# Substitutions in a minibinder for an Asp23/Gls24 family protein

The surface this binder covers combines exposed β-strands, a neighbouring helix and the loops around them, mixing hydrophobic side chains with charged ones. It belongs to the target, a bacterial envelope stress response protein of the Asp23/Gls24 family. All structures and binding outcomes here come from calculation, not experiment.

Target sequence, possibly one domain of the protein: MSMDFIVSDQAIIQIIGDTLKEFEEIEGLGSDFAKEFIDIFDREEVKRGIKIKRENGKIFIDLLLRVYYLSEISKIAKTIRERVEENLEKLTNCKLEEINIYVIDVKDKSET

Starting binder, 74 residues: SMSKEEKKERIAELLEELAKDIEEAGQDKDELIYQVESMIKRESLERALRIVEFAKRDVEKNPDAEEPYKIAFV

Co-folded model of the target and the binder:
């Protein structure tokens, strides 16, 4: 008999949200303007900015980011993934199989 | 300021340049093109323009990046 360790989606979402605050290049997660057509993501995922998929005990995460216009996300993408993975493993002992970063909007800092 | 048609033409021009840059960097251009064309069809022209400009600058400055990011229309 084995015991499965299950981390709630809400715990994962909270940890990711806190982790992403470390990056000034990221304006935010998700979008309130999801409309009638959402090809890859459903409405809740778009609003939340995080898609979590669980498959064979593995966790796959998609991050939907709003970023600042002058930022260089490719430069920090690996660091974002590493910090998210580190914090999730440290706080929940779960293993991430994959983290995908999607840019869904680009903001100008002068628009805040 | 640019008219709607001028924005569409500018986006298409930048998208073609970006697709070349992405292909030279070994990244998947087909998904990018699909997402930008979806924005144009939905007339999200300002967002599409900002995203393509952002992506083009990012690829030009970081051509050797591993596992960068993807674009999604939402």
């Amino acid at each position: 008999m084995s015991m499965d360790f299950i981390v709630s989606d809400q715990a994962i979402i909270q940890i990711i949200g806190d982790t992403l605050k470390e990056f000034e290049e990221i304006e935010g997660l998700g979008s309130d303007f999801a409309k009638e057509f959402i090809d890859i993501f459903d409405r809740e995922e778009v609003k939340r900015g995080i898609k979590i998929k669980r498959e064979n005990g593995k966790i796959f995460i998609d991050l939907l980011l709003r970023v600042y216009y002058l930022s260089e996300i490719s430069k920090i993408a690996k660091t974002i993934r590493e910090r998210v993975e580190e914090n999730l493993e440290k706080l929940t002992n779960c293993k991430l199989e994959e983290i995908n970063i999607y840019v869904i909007d680009v903001k100008d800092k002068s628009e805040t | 300021s640019m008219s709607k048609e001028e924005k569409k033409e500018r986006i298409a021009e930048l998208l073609e340049e970006l697709a070349k840059d992405i292909e030279e960097a070994g990244q998947d251009k087909d998904e990018l093109i699909y997402q930008v064309e979806s924005m144009i069809k939905r007339e999200s022209l300002e967002r599409a323009l900002r995203i393509v400009e952002f992506a083009k600058r990012d690829v030009e400055k970081n051509p050797d990046a591993e596992e960068p990011y993807k674009i999604a229309f939402v």

The binder lays its third helix and the following loop across this surface. Each round makes substitutions in the current lead, the best design so far, and is compared with it.

## Round 1: Asp58 to Ser

Problem: What happens when this acid in the binder's third helix becomes small and neutral?

Solution: The variant is predicted to bind worse and is dropped. Asp58 packs against target Glu72 and Ser74, hydrogen-bonding to Ser74 and the backbone of Ile73 and Ser74. With serine, no reliable pose emerges, perhaps because it cannot replace the carboxylate's bonds.

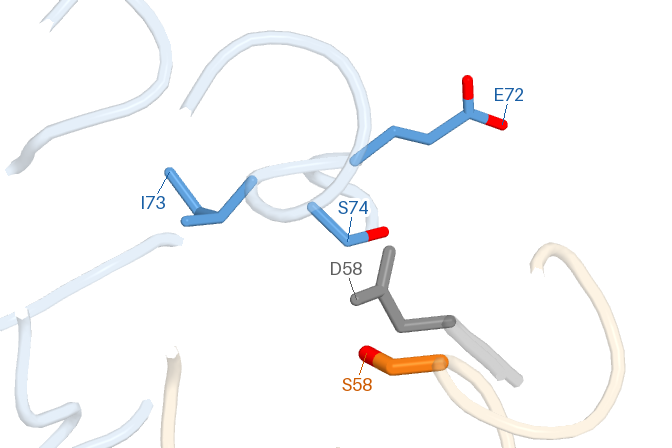
Asp58 to Ser beside target Glu72, Ile73 and Ser74, with the old side chain gray, the new one orange and the target blue. Here and below, any dashes link polar atoms that lie close in one sampled model; the text follows the consensus of the predictions, so the two can differ.

## Round 2: Arg47 to Trp, Glu67 to Tyr

Problem: How do aromatics fare in the third helix and final loop?

Solution: The calculation sees little difference, so the current lead stays. Trp47 keeps arginine's packing on target Asp105 and adds Ile104, while position 67 loses its backbone hydrogen bond to target Arg81. These effects may cancel.

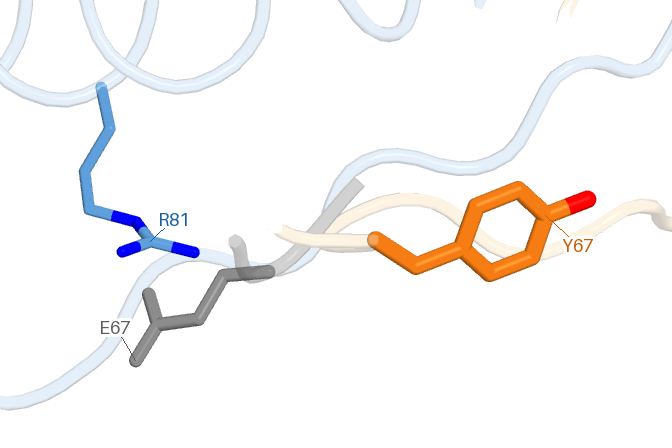
Glu67 to Tyr near target Arg81.

## Round 3: Glu67 to Arg

Problem: What does reversing this charge in the final loop do?

Solution: It brings a predicted gain, and the variant becomes the current lead. The backbone bond to target Arg81 persists, but the new side chain puts like charges close together. The contacts do not explain the improvement.

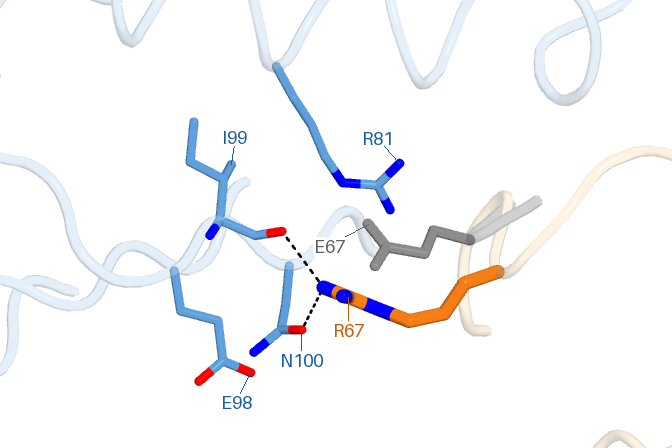
Glu67 to Arg with target Arg81, Glu98, Ile99 and Asn100.

## Round 4: Gln35 to Thr

Problem: Does a shorter, branched side chain suit the binder's second helix?

Solution: Threonine is disfavored by the calculation and left behind. Neither residue touches the target consistently, though binder Arg42 newly meets target Glu36. Threonine's low helix propensity might matter, but the contacts offer no explanation.

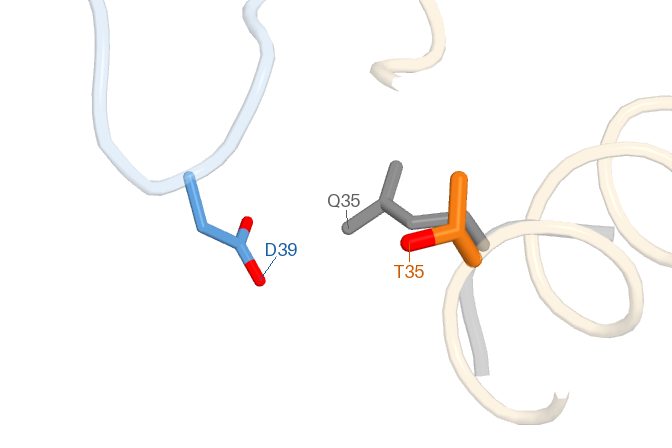
Gln35 to Thr near target Asp39.

## Round 5: Ile40 to Lys, Ala72 to Glu

Problem: What follows when two nonpolar loop residues become charged?

Solution: A large predicted gain makes this the current lead. Unlike isoleucine, Lys40 engages the target, bonding through its backbone to Glu36. Binder Glu72 retains alanine's backbone pairing with target Val103 and packing on Tyr102, and also reaches Phe41 and Ile104. Broader packing may outweigh its closeness to negatively charged target Asp39, though neither substitution is tested alone.

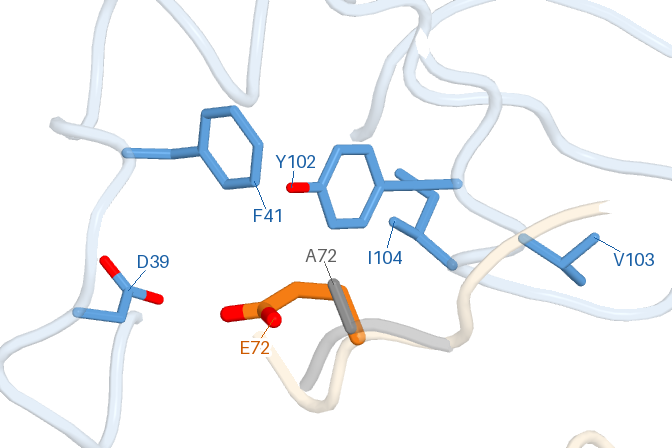
Ala72 to Glu among target Asp39, Phe41, Tyr102, Val103 and Ile104.

## Round 6: Phe54 to Asn, Arg57 to Lys, Phe73 to Leu

Problem: How does the binder respond to smaller residues in its third helix and final loop?

Solution: It is predicted to bind far worse, and the variant is discarded. Phe54 rests against target Val67, Tyr69, Ile73, Val103 and Val106; of these, Asn54 keeps only Val106, instead engaging Leu70 and the Ser71 backbone as the pose shifts. Lys57 loses arginine's hold on target Tyr69, and position 73 its faint contacts. Removing the ring at 54 is a plausible, unisolated cause.

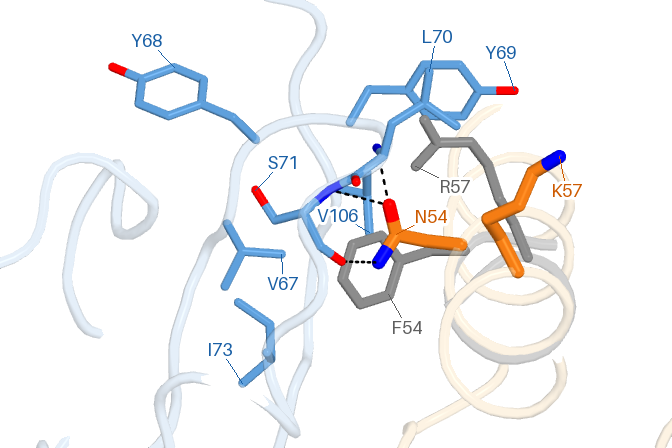
Phe54 to Asn and Arg57 to Lys with target Val67, Tyr69, Leu70, Ile73 and Val106.

## Round 7: Arg50 to Glu, Pro68 to Ile, Lys70 to Glu

Problem: What comes of two charge reversals and replacing a loop proline?

Solution: The result is a large predicted loss, so none is kept. Arg50 forms a salt bridge with target Asp105, Pro68 rests on Ser74 and Ala77, and Lys70 contacts Asn100 and Tyr102. The variant cannot be placed with confidence. Glu50 could repel Asp105, and losing proline could loosen the loop.

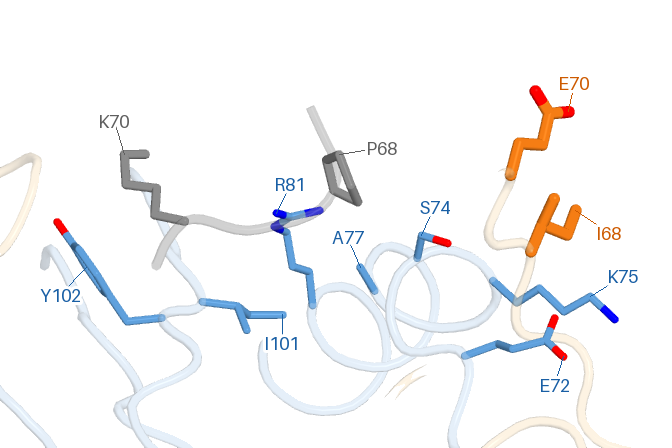
Lys70 to Glu and Pro68 to Ile, overlaid on the earlier pose, near target Ser74, Ala77, Arg81 and Tyr102.

## Round 8: Gln35 to Thr

Problem: How does this second-helix substitution fare in the current lead?

Solution: The calculation strongly disfavors it, and glutamine stays. Gln35 now packs on target Phe37, which threonine does not. Binder Lys40 and Lys41 also lose target Glu36, while Arg47 gains a salt bridge to it. This rearrangement may contribute.

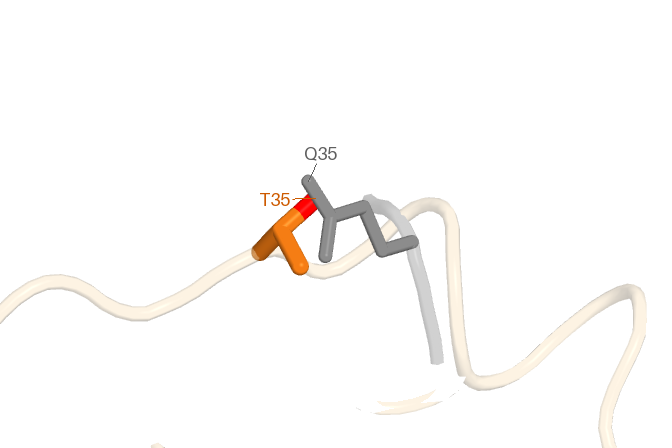
Gln35 to Thr, with the old binder overlaid on the new pose and no target residue close enough to draw.

## Round 9: Gln35 to Ile, Lys41 to Gln, Asn62 to Ser

Problem: What is the effect of changing the second helix and two loops together?

Solution: Predicted binding is far worse, and the current lead stands. Gln35 touches target Phe37, Lys41 touches Glu36, and Asn62 hydrogen-bonds to Glu72 and Ser74. Serine may be too short for those bonds, but without a dependable pose the cause remains open.

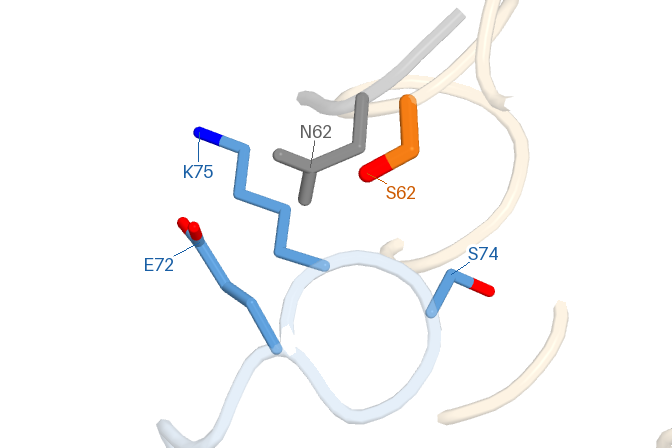
Asn62 to Ser beside target Glu72, Ser74 and Lys75.

## Round 10: Lys41 to Ser, Ala55 to Val, Arg67 to Glu

Problem: How does restoring the loop glutamate work alongside changes in another loop and the third helix?

Solution: The combination is favored by the calculation and becomes the current lead. Arg67 has no lasting target contact by now, whereas Glu67 packs on target Lys78 and forms a salt bridge with Arg81. Ser41 gives up target Glu36, and position 55 stays off the interface. Binder Asp58 gains a bond to the target Ile73 backbone. No single substitution can be credited.

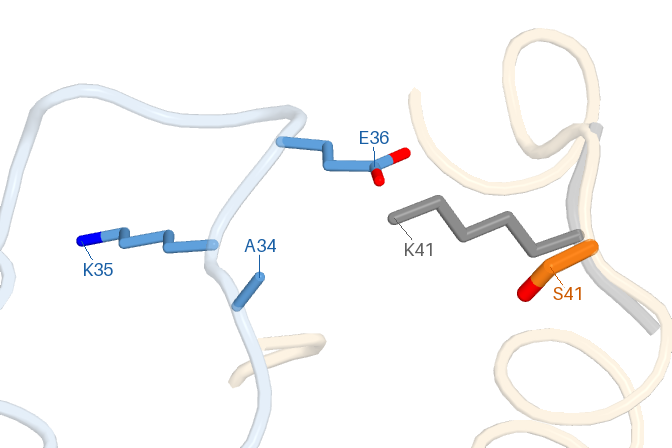
Lys41 to Ser near target Ala34, Lys35 and Glu36.

## Round 11: Met39 to Arg, Asp58 to Tyr, Tyr69 to His

Problem: What do these substitutions in the third helix and its flanking loops achieve?

Solution: They are predicted to bind much worse and are set aside. Met39 makes no regular target contact, but Asp58 bonds to the target's Ile73–Ser74 segment, and binder Tyr69 packs on target Ile73, Ser74, Ile101 and Val103. No trustworthy pose remains. Tyr58 may be too bulky, and His69 too polar.

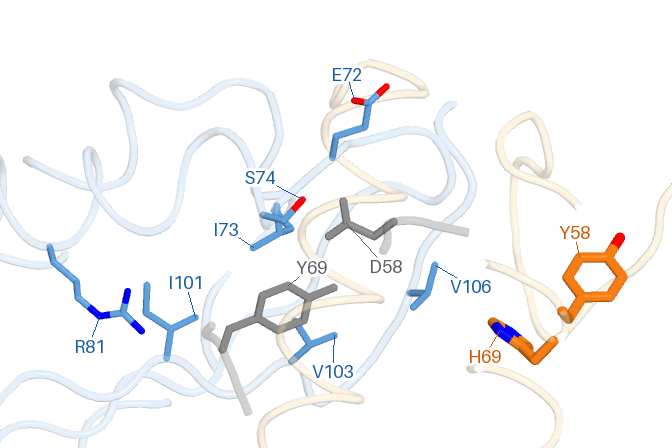
Tyr69 to His and Asp58 to Tyr, overlaid on the earlier pose, with target Ile73, Ser74, Ile101 and Val103.

## Round 12: Ser44 to Val, Arg57 to Phe, Phe73 to Met

Problem: How does a more hydrophobic third helix fare with methionine in the final loop?

Solution: A large predicted loss leaves the current lead in place. Phe57 packs on target Leu70 instead of hydrogen-bonding to Tyr69, and binder Phe54 loses target Tyr69 and Ser71. Val44 gains target Glu36, while Met73 drops a slight contact with Phe37. Which change matters is unresolved.

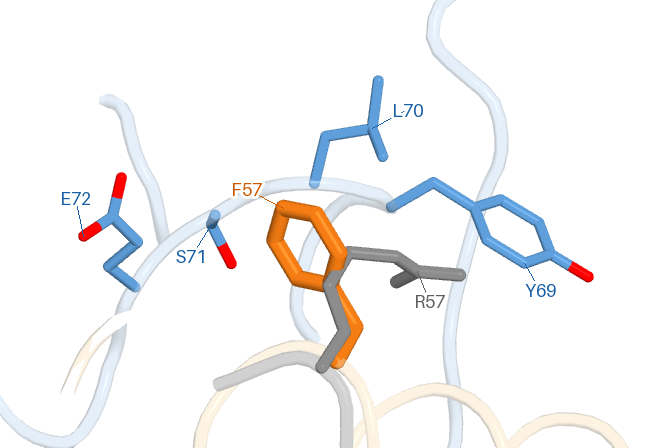
Arg57 to Phe with target Tyr69, Leu70, Ser71 and Glu72.

## Round 13: Lys7 to Leu, Gln35 to Thr

Problem: What happens when threonine at 35 accompanies a first-helix substitution?

Solution: Predicted binding is about level, and neither is adopted. Position 7 stays off the interface. This time threonine packs on target Phe37 and glutamine does not, suggesting that the effect at 35 depends on its surroundings.

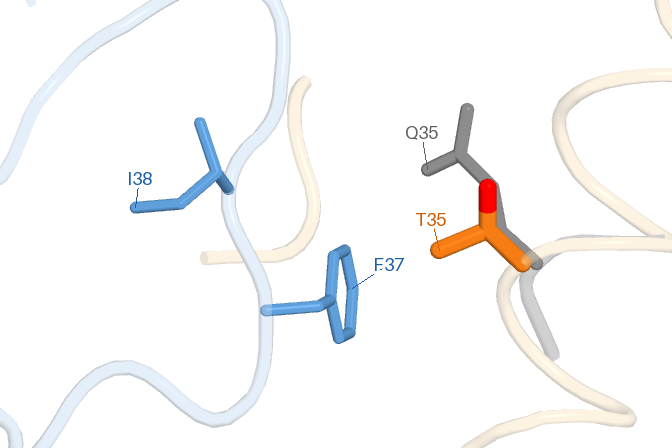
Gln35 to Thr beside target Phe37 and Ile38.

## Round 14: Arg57 to Asn

Problem: What does a shorter, neutral residue do at this third-helix position?

Solution: The prediction barely moves, so arginine stays. Asn57 gives up the hydrogen bonds and packing with target Tyr69 and only grazes Leu70; binder Phe54 also loses that tyrosine. These contacts appear dispensable, so their loss alone probably does not explain rounds 6 and 12.

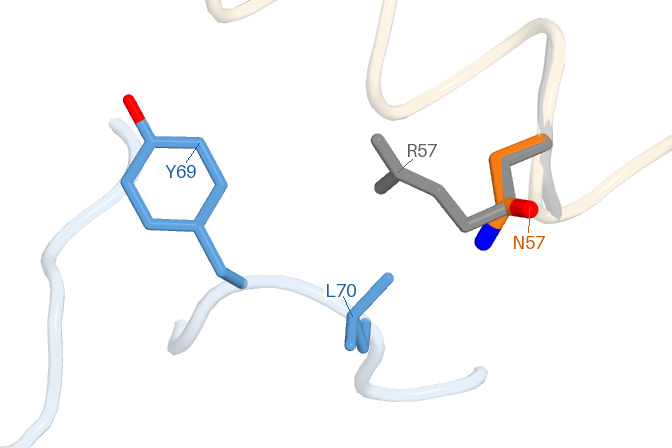
Arg57 to Asn near target Tyr69 and Leu70.

## Round 15: Asp58 to Ser, Asn62 to Lys

Problem: How does serine at 58 fare with lysine just beyond the third helix?

Solution: The pair gives a predicted loss and is not kept. Neither new residue holds the target, so the hydrogen bonds to its Glu72–Ser74 segment from these positions vanish. As in round 1, the carboxylate seems hard to replace, though Lys62 may contribute.

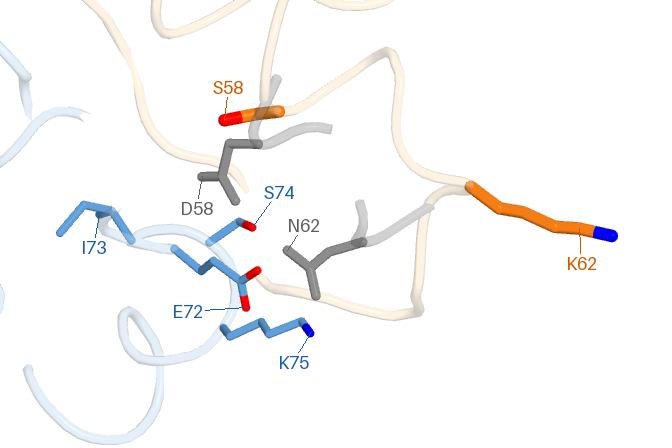
Asp58 to Ser and Asn62 to Lys with target Glu72, Ile73, Ser74 and Lys75.

## Round 16: Met39 to Phe, Ile71 to Leu

Problem: What comes of exchanging hydrophobic residues in two loops?

Solution: The calculation rates the variant about equal, and the current lead remains. Neither residue at 39 engages the target steadily, and both at 71 only brush target Tyr102 and Val103, so little is apparently at stake.

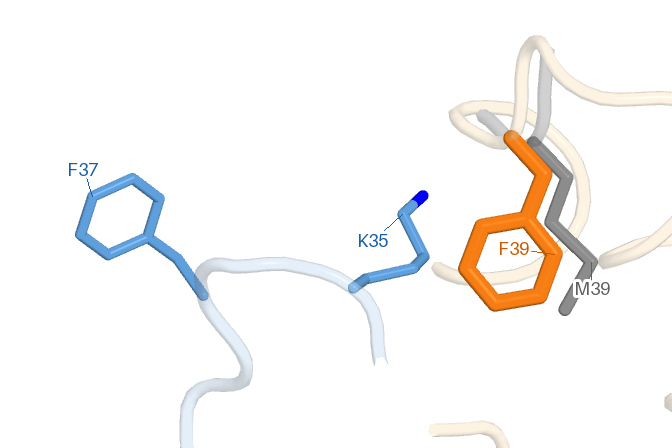
Met39 to Phe near target Lys35 and Phe37.

## Round 17: Glu67 to Asn

Problem: What happens when this loop position becomes neutral?

Solution: Predicted binding is essentially unchanged, and glutamate is retained. Asn67 still packs on target Lys78 but forms no salt bridge with Arg81. That bridge therefore seems an unlikely sole explanation for round 10.

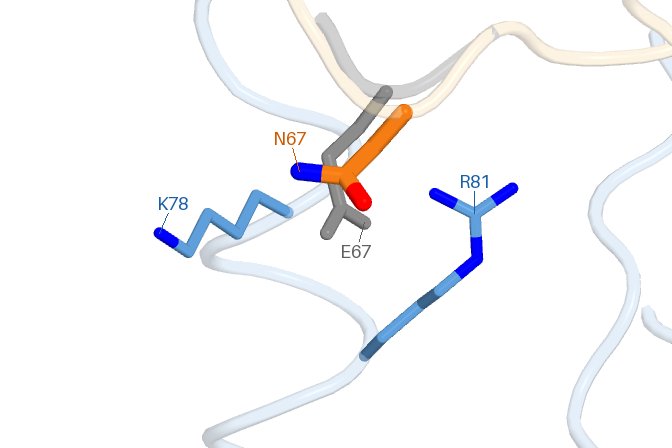
Glu67 to Asn beside target Lys78 and Arg81.

## Round 18: Ile51 to Val, Lys61 to Gln, Glu67 to Tyr

Problem: How do two third-helix substitutions combine with a loop tyrosine?

Solution: There is no clear predicted change, so none is carried forward. Val51 keeps target Ile104 and Asp105 and adds Val103, while Gln61 makes lighter contact with target Glu72 than lysine does. Tyr67 packs on target Lys78 and Arg81 without the salt bridge.

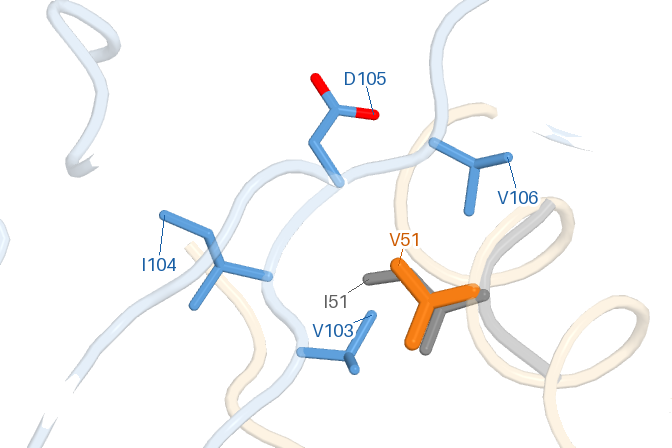
Ile51 to Val with target Val103, Ile104, Asp105 and Val106.

## The final design

The best design comes from round 10 and is predicted to bind far better than the start, with a confidently modelled interface. It carries Ile40 to Lys, Lys41 to Ser, Ala55 to Val and Ala72 to Glu; position 67 is glutamate again.

Final sequence: SMSKEEKKERIAELLEELAKDIEEAGQDKDELIYQVESMKSRESLERALRIVEFVKRDVEKNPDAEEPYKIEFV

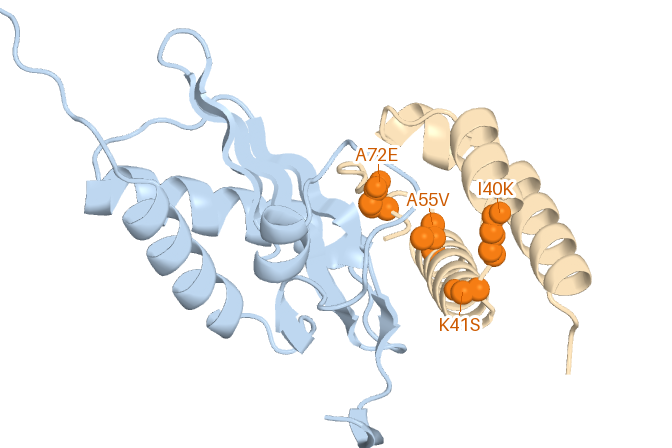
The final complex, with the target pale blue, the binder pale orange and side chains differing from the start as orange spheres.

## What this target wants

The predictions favor a short carboxylate at binder position 58, hydrogen-bonding to the target's Ile73–Ser74 segment, with a neutral amide at 62 bonding alongside. They also favor aromatics at binder 54 and 69, against target Ile73 and neighbouring hydrophobic residues, and a positive charge at 50 opposite target Asp105. Of these, only position 58 is tested alone.

In the favored designs, the backbone of binder residues 70 and 72 pairs with the target strand at Ile101 and Val103. A longer side chain at 72, here glutamate, reaches target Phe41 and Ile104 and accompanies the large predicted gain, together with Lys40.

Binder position 57 tolerates asparagine, and position 67 shows no consistent charge preference. The predictions argue against replacing Asp58, putting polar residues at the aromatic positions or facing target Asp105 with an acid. Threonine at 35 is also best avoided, since it never brings a predicted gain.